User: How can a binder grip a surface where hydrophobic side chains lie among charged ones? It has to cover the former without leaving the latter cut off from both water and a partner. My target is adenosylmethionine decarboxylase from an unclassified Prasinovirus, possibly a single domain of it, and the binder is an 82-residue minibinder.

Target: MKHLIGLLEDCEIKTIQELDERMTRVAKFCEFTVVSQAFHQFEPFGATGVLVLAESHFSAHTYPEHRKVYLDVFCCSADFDPKKCAKIIEIIFGGKLEWQVVIR

Starting binder: GKESVKEILSNFVDALFELKDDEEFLEELLENEEAAFEIAENIFEEFLEEAGEEDDEEAEEDLEFLYTTFKKMLKKAVEERR

Predicted structure:
């Protein structure tokens, strides 16, 4: 099973709305099936989001004061392509994604 | 069909990713921003036309979202080089 772990540099996401929009778009383009979701808004800004996928998850935690987003995508689908997913994340979120795949 | 639209979107993602790291494109972006954006727009229009031939309005909206986000990324890159 492939687990994409990433850090976005130069990416400022402050609100649940901004994070939800981007995560949902990534899920659509990666063809993930989202079954539920949870978001939390931090004060004065920053957000954590989790999309529960049919067989795994996509999570992100934003630190806009440091211009960073920590994220991970765990997908049990045989068709999951972490390299393509990383490209999609970088384009949709903006910034520069440093990422790796952990085999589990 | 759905498979053709998926391929159009996937290929557009690849095209944008390659363009943003292309040294010749980045040089043009810094020297002549308008010309660089015209290059990017021509690529976008080709993919948009292909999606339109599939008669898939959602695919066109997805391409527009990607392109809009890409343009913002390029504008930020230019501003940081000032």
């Amino acid at each position: 099973m492939k687990h994409l772990i990433g850090l976005l540099e130069d990416c400022e996401i402050k609100t649940i709305q901004e994070l939800d929009e981007r995560m949902t778009r990534v899920a659509k383009f990666c063809e993930f099936t989202v079954v539920s979701q949870a978001f939390h808004q931090f004060e004065p800004f920053g957000a954590t989001g989790v999309l529960v996928l049919a067989e795994s998850h996509f999570s992100a935690h934003t630190y806009p004061e440091h211009r960073k987003v920590y994220l991970d995508v765990f997908c049990c689908s045989a068709d999951f392509d972490p390299k393509k997913c990383a490209k999609i994340i970088e384009i949709i979120f903006g910034g520069k994604l440093e990422w790796q795949v952990v085999i589990r | 069909g759905k498979e053709s639209v998926k391929e159009i979107l996937s290929n557009f993602v690849d095209a944008l990713f390659e363009l943003k790291d292309d040294e010749e494109f980045l040089e043009e972006l810094l020297e002549n921003e308008e010309a660089a954006f015209e290059i990017a727009e021509n690529i976008f229009e080709e993919f948009l036309e292909e999606a339109g031939e599939e008669d898939d309005e959602e695919a066109e909206e997805d391409l527009e979202f990607l392109y809009t986000t890409f343009k913002k990324m390029l504008k930020k890159a230019v501003e940081e080089r000032r």

Expert: The binder sets its first and fourth helices against a mostly helical site, where the target's hydrophobic Phe29, Ile88, Ile91 and Ile92 lie alongside Arg25, Lys28, Lys84, Lys87 and Glu90. All structures and outcomes here are computed predictions, plausible but untested by experiment. Each design is compared with its parent, the best design so far.

User: Does Glu80→Asp give this binder better affinity than the starting design has?

Expert: No, predicted affinity is about equal. Glu80, in the binder's fourth helix, only grazes the target's Arg67. The shorter aspartate keeps the negative charge and lies near the target's Asp10, a like charge, at no evident cost. The parent stays.

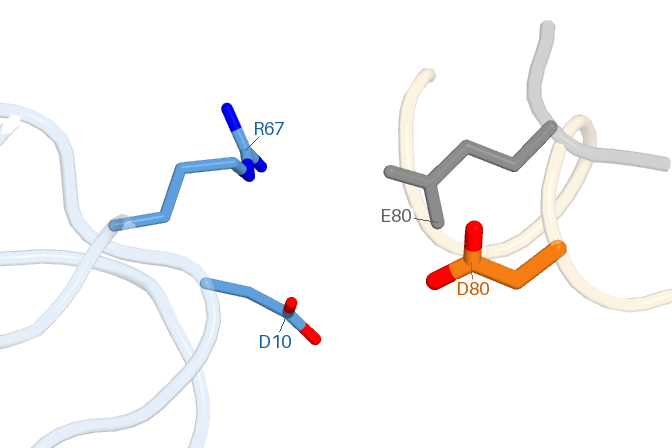
Glu80→Asp near target Asp10 and Arg67, with the old side chain in gray, the new one in orange and target residues in blue. Dashes in these pictures mark polar contacts in a single prediction; the discussion ignores those that don't recur across predictions.

User: What's the binding outcome of Phe65→Leu?

Expert: A predicted reduction. Phe65, in the fourth helix, rests against the target's Arg25 and Ile92. With leucine the binder adopts a different pose, in which this position meets the target's Lys84. The smaller side chain may be unable to hold the original arrangement as a flat ring does.

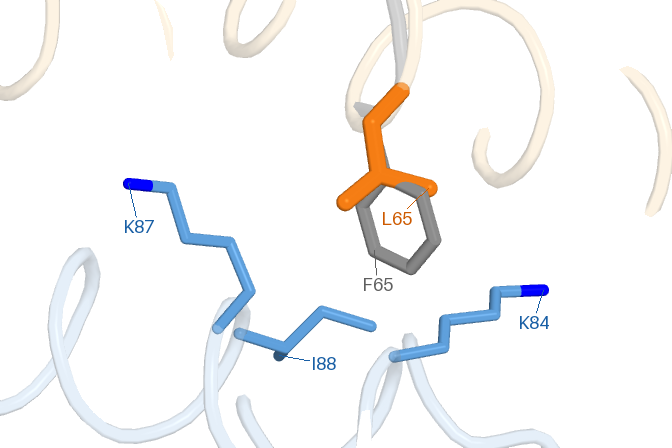
Phe65→Leu with target Lys84, Lys87 and Ile88, the old binder laid onto the new pose.

User: Is Val13→Phe worth synthesizing if my goal is tighter binding?

Expert: No, it is predicted to bind worse. Val13, in the first helix, fits against the target's Lys87 and Ile88. Phenylalanine keeps both and reaches Lys84 too, but binder Asp14 loses its salt bridge to target Lys87, and binder Glu58 its packing against target Lys28. The added bulk seems to disturb the fit.

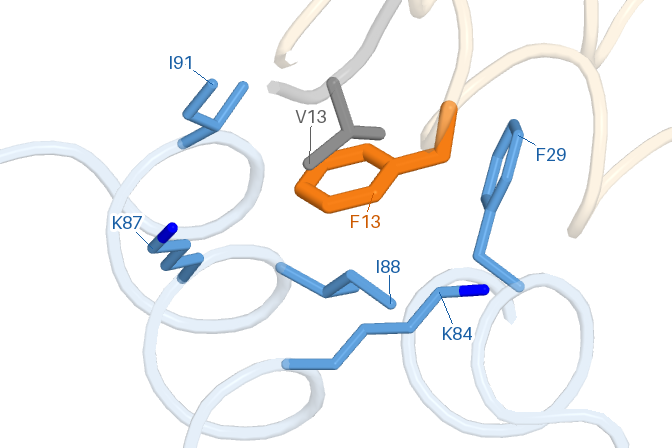
Val13→Phe among target Phe29, Lys84, Lys87, Ile88 and Ile91.

User: Does Asp62→His tend to improve or spoil binding?

Expert: It tends to spoil it in the predictions. From the fourth helix, Asp62 forms salt bridges with the target's Arg25 and Lys28 and touches Phe29. Histidine hydrogen-bonds to Arg25 and touches the other two, but the bridges go, as does binder Glu58's packing against Lys28. A mostly neutral ring is probably a poor substitute for an acid beside these positive charges.

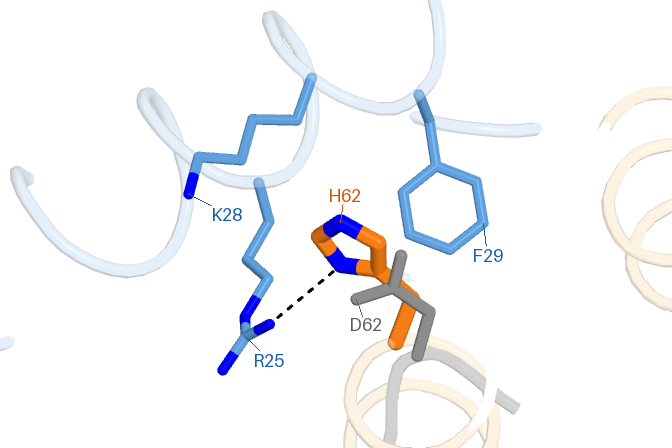
Asp62→His beside target Arg25, Lys28 and Phe29.

User: Does Asp14→Gly give better affinity than the parent has?

Expert: No, poorer predicted affinity. Asp14, in the first helix, pairs with the target's Lys84 and Lys87, whereas glycine makes no lasting contact. Binder Ser10 also loses its hydrogen bond to Lys84, although binder Met73 gains contact with target Gly94. Both the lost contacts and glycine's tendency to loosen helices could contribute.

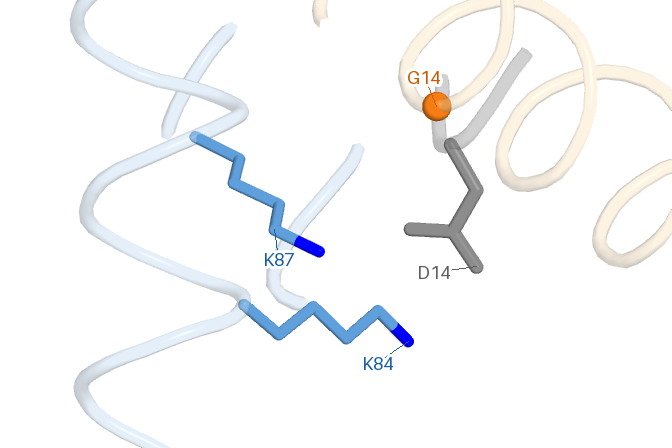
Asp14→Gly beside target Lys84 and Lys87.

User: What's the binding outcome of Leu66→Met?

Expert: A predicted improvement, so this design becomes the parent. Leu66, in the fourth helix, touches the target's Phe29, while methionine extends to Ile91 and Ile92 as well. Its longer, flexible chain probably suits the space between these hydrophobic residues.

Elsewhere, binder Val13 gains contact with target Phe29, binder Phe65 meets target Arg22, and binder Thr69 hydrogen-bonds to the backbone of target Ile91. In exchange, the binder gives up Asp14's bridge to target Lys87 and the packing of Lys6 and Lys20 against target Glu31 and Glu90, respectively.

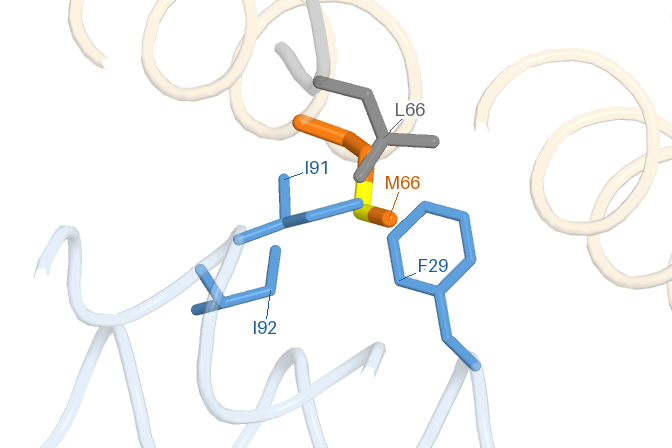
Leu66→Met with target Phe29, Ile91 and Ile92.

User: Is Met73→Leu worth synthesizing for tighter binding?

Expert: Probably not; predicted binding looks unchanged. In this parent, Met73 of the fourth helix touches the target's Ile91. Leucine keeps that contact and adds target Gly94, so either hydrophobic side chain seems adequate. Methionine stays.

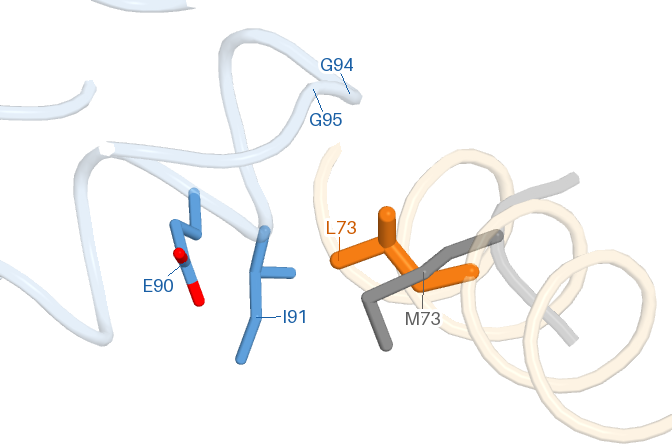
Met73→Leu near target Glu90, Ile91, Gly94 and Gly95.

User: Does Asp14→Trp tend to improve or spoil binding?

Expert: It seems to do neither in the model, and it is not kept. Aspartate's remaining salt bridge, to the target's Lys84, gives way to tryptophan lying against the same lysine. Either packing compensates for the lost charge pair, or that pair contributes little in this parent.

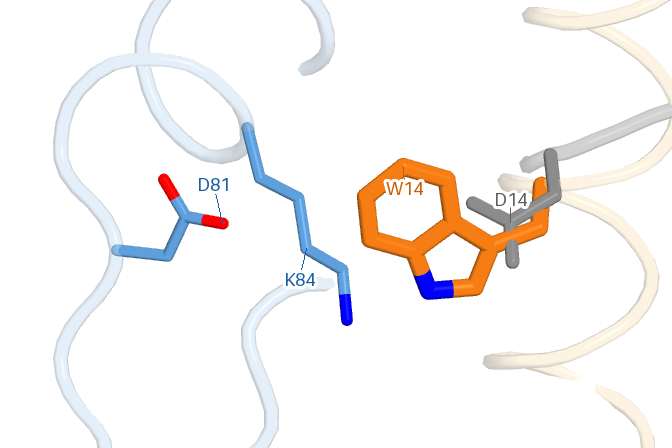
Asp14→Trp near target Asp81 and Lys84.

User: Does Phe65→Tyr give better affinity than the parent has?

Expert: No, far poorer predicted affinity. The parent's Phe65 nestles among the target's Glu21, Arg22, Arg25 and Ile92. Tyrosine retains only Arg25 and Ile92. Binder Thr69 loses its hydrogen bond to target Ile91, though binder Ser10 gains a backbone hydrogen bond with target Lys84. The added hydroxyl may lack room, or shed water without finding a partner.

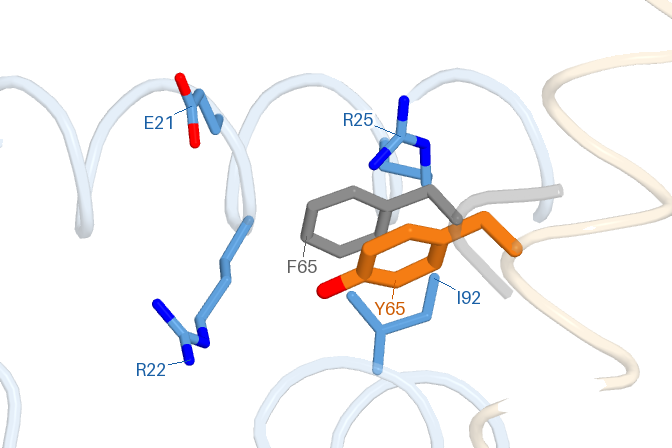
Phe65→Tyr among target Glu21, Arg22, Arg25 and Ile92.

User: What does Asp14→Pro do to binding?

Expert: It brings a large predicted reduction. The bridge to target Lys84 disappears with nothing in its place, and binder Thr69 loses its bond to the target backbone. Since tryptophan is tolerated here, lost charge is unlikely to be the whole cause. Proline lacks a backbone amide hydrogen and probably distorts the first helix.

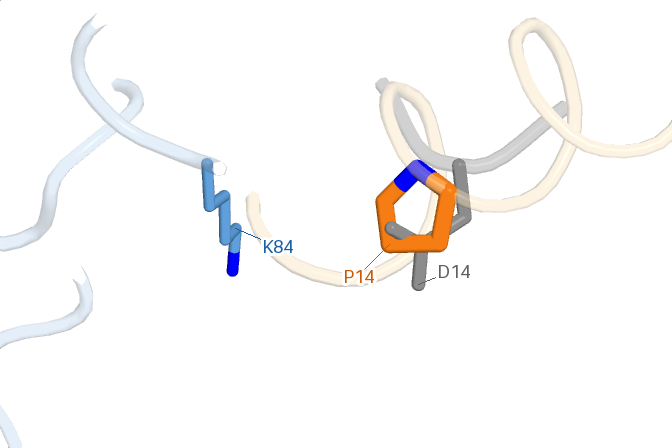
Asp14→Pro beside target Lys84.

User: Is Phe65→Lys worth making if I want tighter binding?

Expert: No, it is expected to bind far worse. Where phenylalanine sits against the target's Glu21, Arg22, Arg25 and Ile92, the lysine design has no reliable placement, so its contacts are unknown. Removing the ring and bringing a positive charge toward the arginines are both plausible causes.

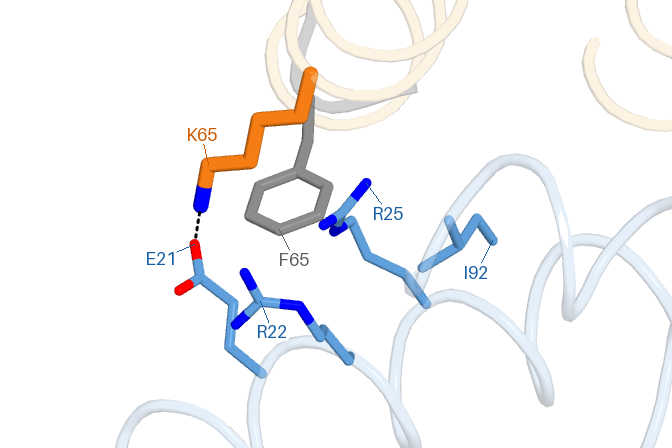
Phe65→Lys with target Glu21, Arg22, Arg25 and Ile92.

User: Does Asn32→Glu tend to help or harm binding?

Expert: It tends to harm predicted binding. Position 32 lies in a binder loop, and neither side chain keeps contact with the target. The contacts do not explain this result.

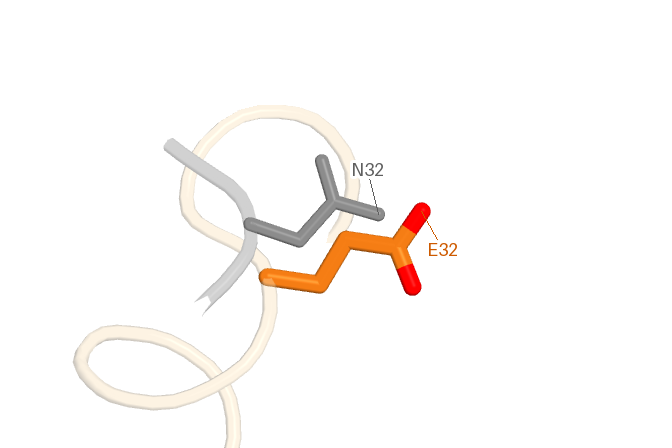
Asn32→Glu, with no target residue close enough to be drawn.

User: Does Phe65→Trp give better affinity than the parent has?

Expert: No, computed affinity is far poorer. Tryptophan keeps the target's Arg25 and Ile92 but loses Glu21 and Arg22, and the binder shifts. Binder Leu9 leaves target Phe29, binder Asp62 loses its bridge to Arg25, and binder Thr69 loses its hydrogen bond. The double ring appears too large for this spot.

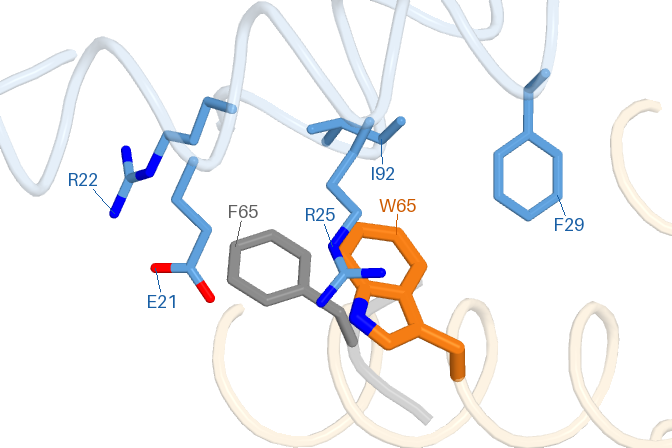
Phe65→Trp among target Glu21, Arg22, Arg25, Phe29 and Ile92.

User: What's the binding outcome of Phe65→Ile?

Expert: A large predicted reduction. The model cannot place this binder with confidence, so no new contacts can be compared with the ring's. Hydrophobicity alone seems insufficient: isoleucine branches close to the backbone and lacks phenylalanine's reach and flat face.

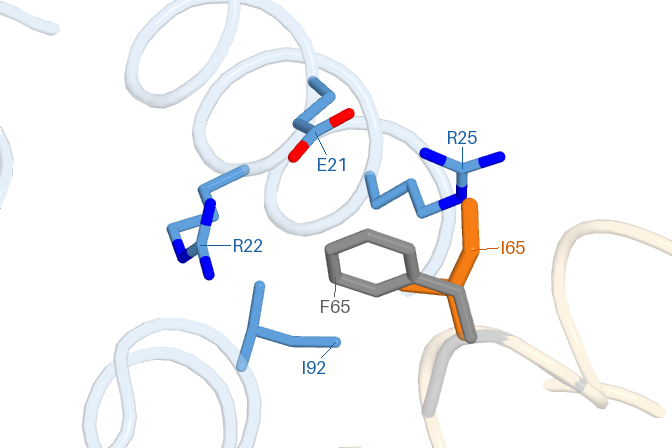
Phe65→Ile laid onto the parent's pose, with target Glu21, Arg22, Arg25 and Ile92.

User: Is Phe65→Arg worth synthesizing for a tighter binder?

Expert: No, predicted binding is far worse. The ring's packing gives way to an uncertain binding arrangement. Arginine has a flat end, but in the parent's pose it would carry positive charge toward the target's Arg22 and Arg25, which probably repel it.

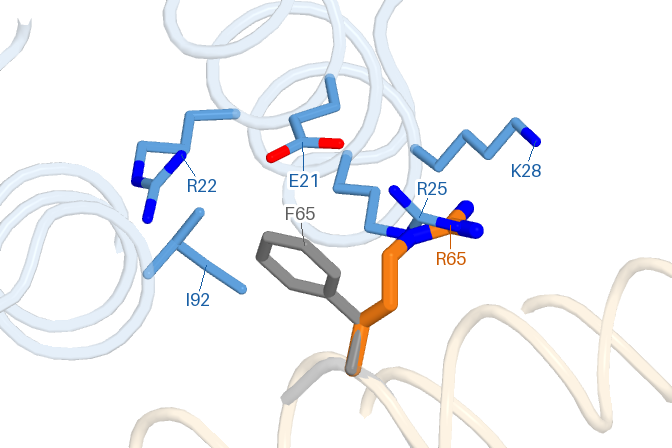
Phe65→Arg laid onto the parent's pose, with target Glu21, Arg22, Arg25, Lys28 and Ile92.

User: Does Phe70→Tyr tend to improve or spoil binding?

Expert: Neither, by the predictions, so the parent stays. Both rings touch the target's Ile91 from the fourth helix. The hydroxyl that is so costly at binder position 65 appears to be accommodated here, though it adds no contact.

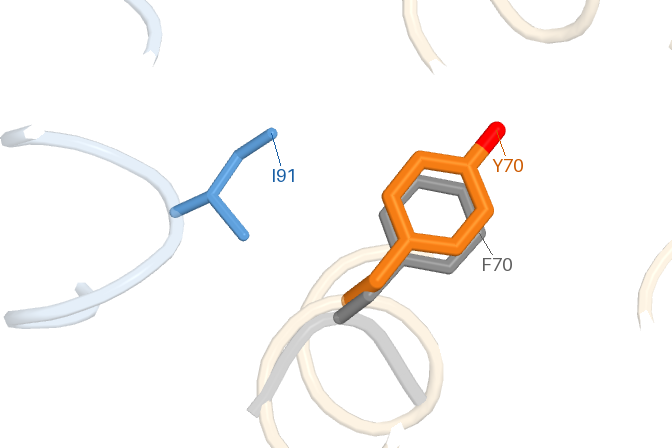
Phe70→Tyr beside target Ile91.

User: Does Phe17→His give better affinity than the parent has?

Expert: Yes, far better predicted affinity, and this design becomes the parent, keeping Met66. Phe17, in the first helix, lies against the target's Lys87 and Ile91. Histidine preserves both contacts and also touches and hydrogen-bonds to target Glu90. A compact polar ring probably suits this boundary between hydrophobic and charged surface.

The pose shifts too, so that bond may be only part of the gain. Binder Lys6 gains a salt bridge to target Glu31, and binder Val13 gains contact with target Lys87 and Ile91. The binder's Ser10 and Asp14 let go of target Lys84, and its Thr69 loses the bond to the target backbone.

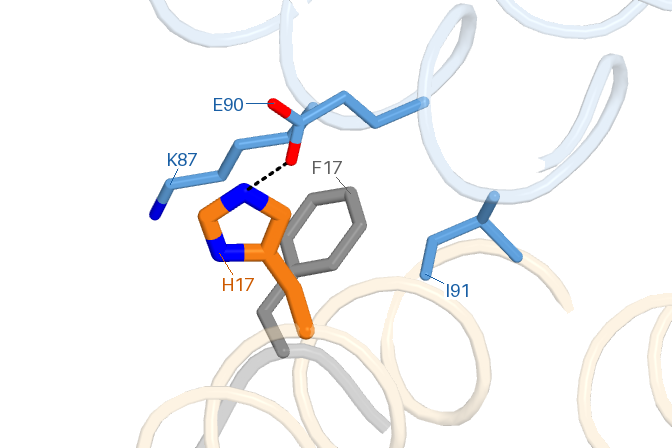
Phe17→His with target Lys87, Glu90 and Ile91, the old binder laid onto the new pose.

User: What's the binding outcome of Phe65→His?

Expert: A predicted reduction, so phenylalanine stays. Histidine still touches the target's Arg25 and Ile92, and hydrogen-bonds to the former and to the backbone of the latter, but it loses Glu21 and Arg22. The new bonds apparently do not repay the loss of broader nonpolar packing.

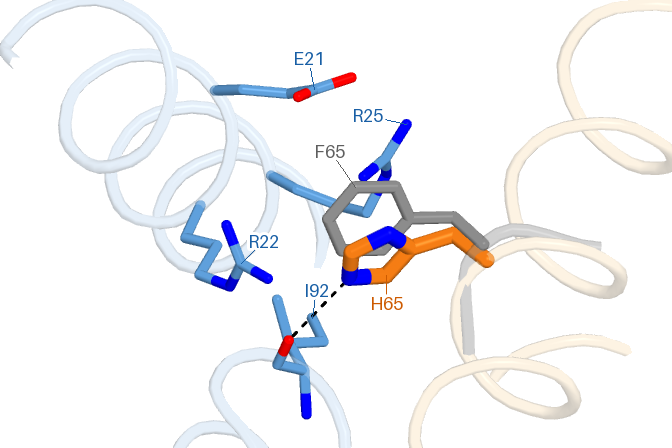
Phe65→His among target Glu21, Arg22, Arg25 and Ile92.

User: Which design comes out best overall?

Expert: The one carrying Leu66→Met and Phe17→His. It is predicted to bind far better than the start, and its interface is modelled with confidence.

Final binder: GKESVKEILSNFVDALHELKDDEEFLEELLENEEAAFEIAENIFEEFLEEAGEEDDEEAEEDLEFMYTTFKKMLKKAVEERR

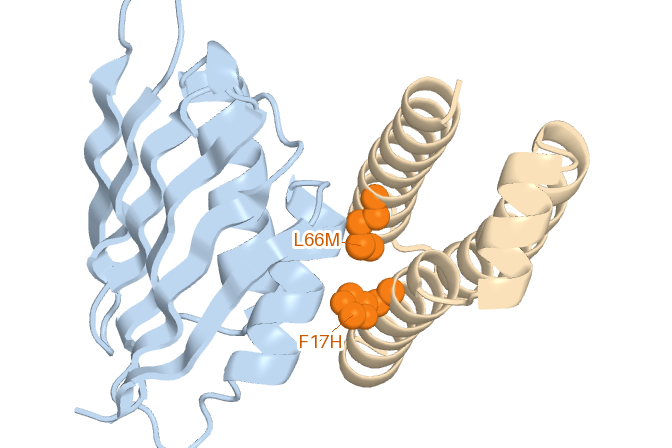
The whole final complex, with the target in pale blue, the binder in pale orange and the side chains that differ from the start as orange spheres.

User: What does this target want from a binder?

Expert: The predictions favor a closely fitted hydrophobic center. Binder Met66 spans the target's Phe29, Ile91 and Ile92, supported by the binder's Leu9, Val13 and Leu16. Binder position 65 calls for phenylalanine, against target Glu21, Arg22, Arg25 and Ile92; every alternative tried there, whether aliphatic, charged or aromatic, fares worse.

Around that center, they favor matched polar groups: binder His17 hydrogen-bonding to target Glu90, and an acid at binder position 62 facing target Arg25 and Lys28. The binder's Lys6, Lys20 and Glu58 add salt bridges whose individual worth is untested. Conservative replacements at binder positions 70, 73 and 80 change little.

The predictions argue against a bulky ring at binder position 13, glycine or proline at 14 and, for unclear reasons, glutamate at 32. They also caution against trading away packing for hydrogen bonds: histidine helps at 17, where it keeps the old ring's contacts, and hurts at 65, where it gives some up.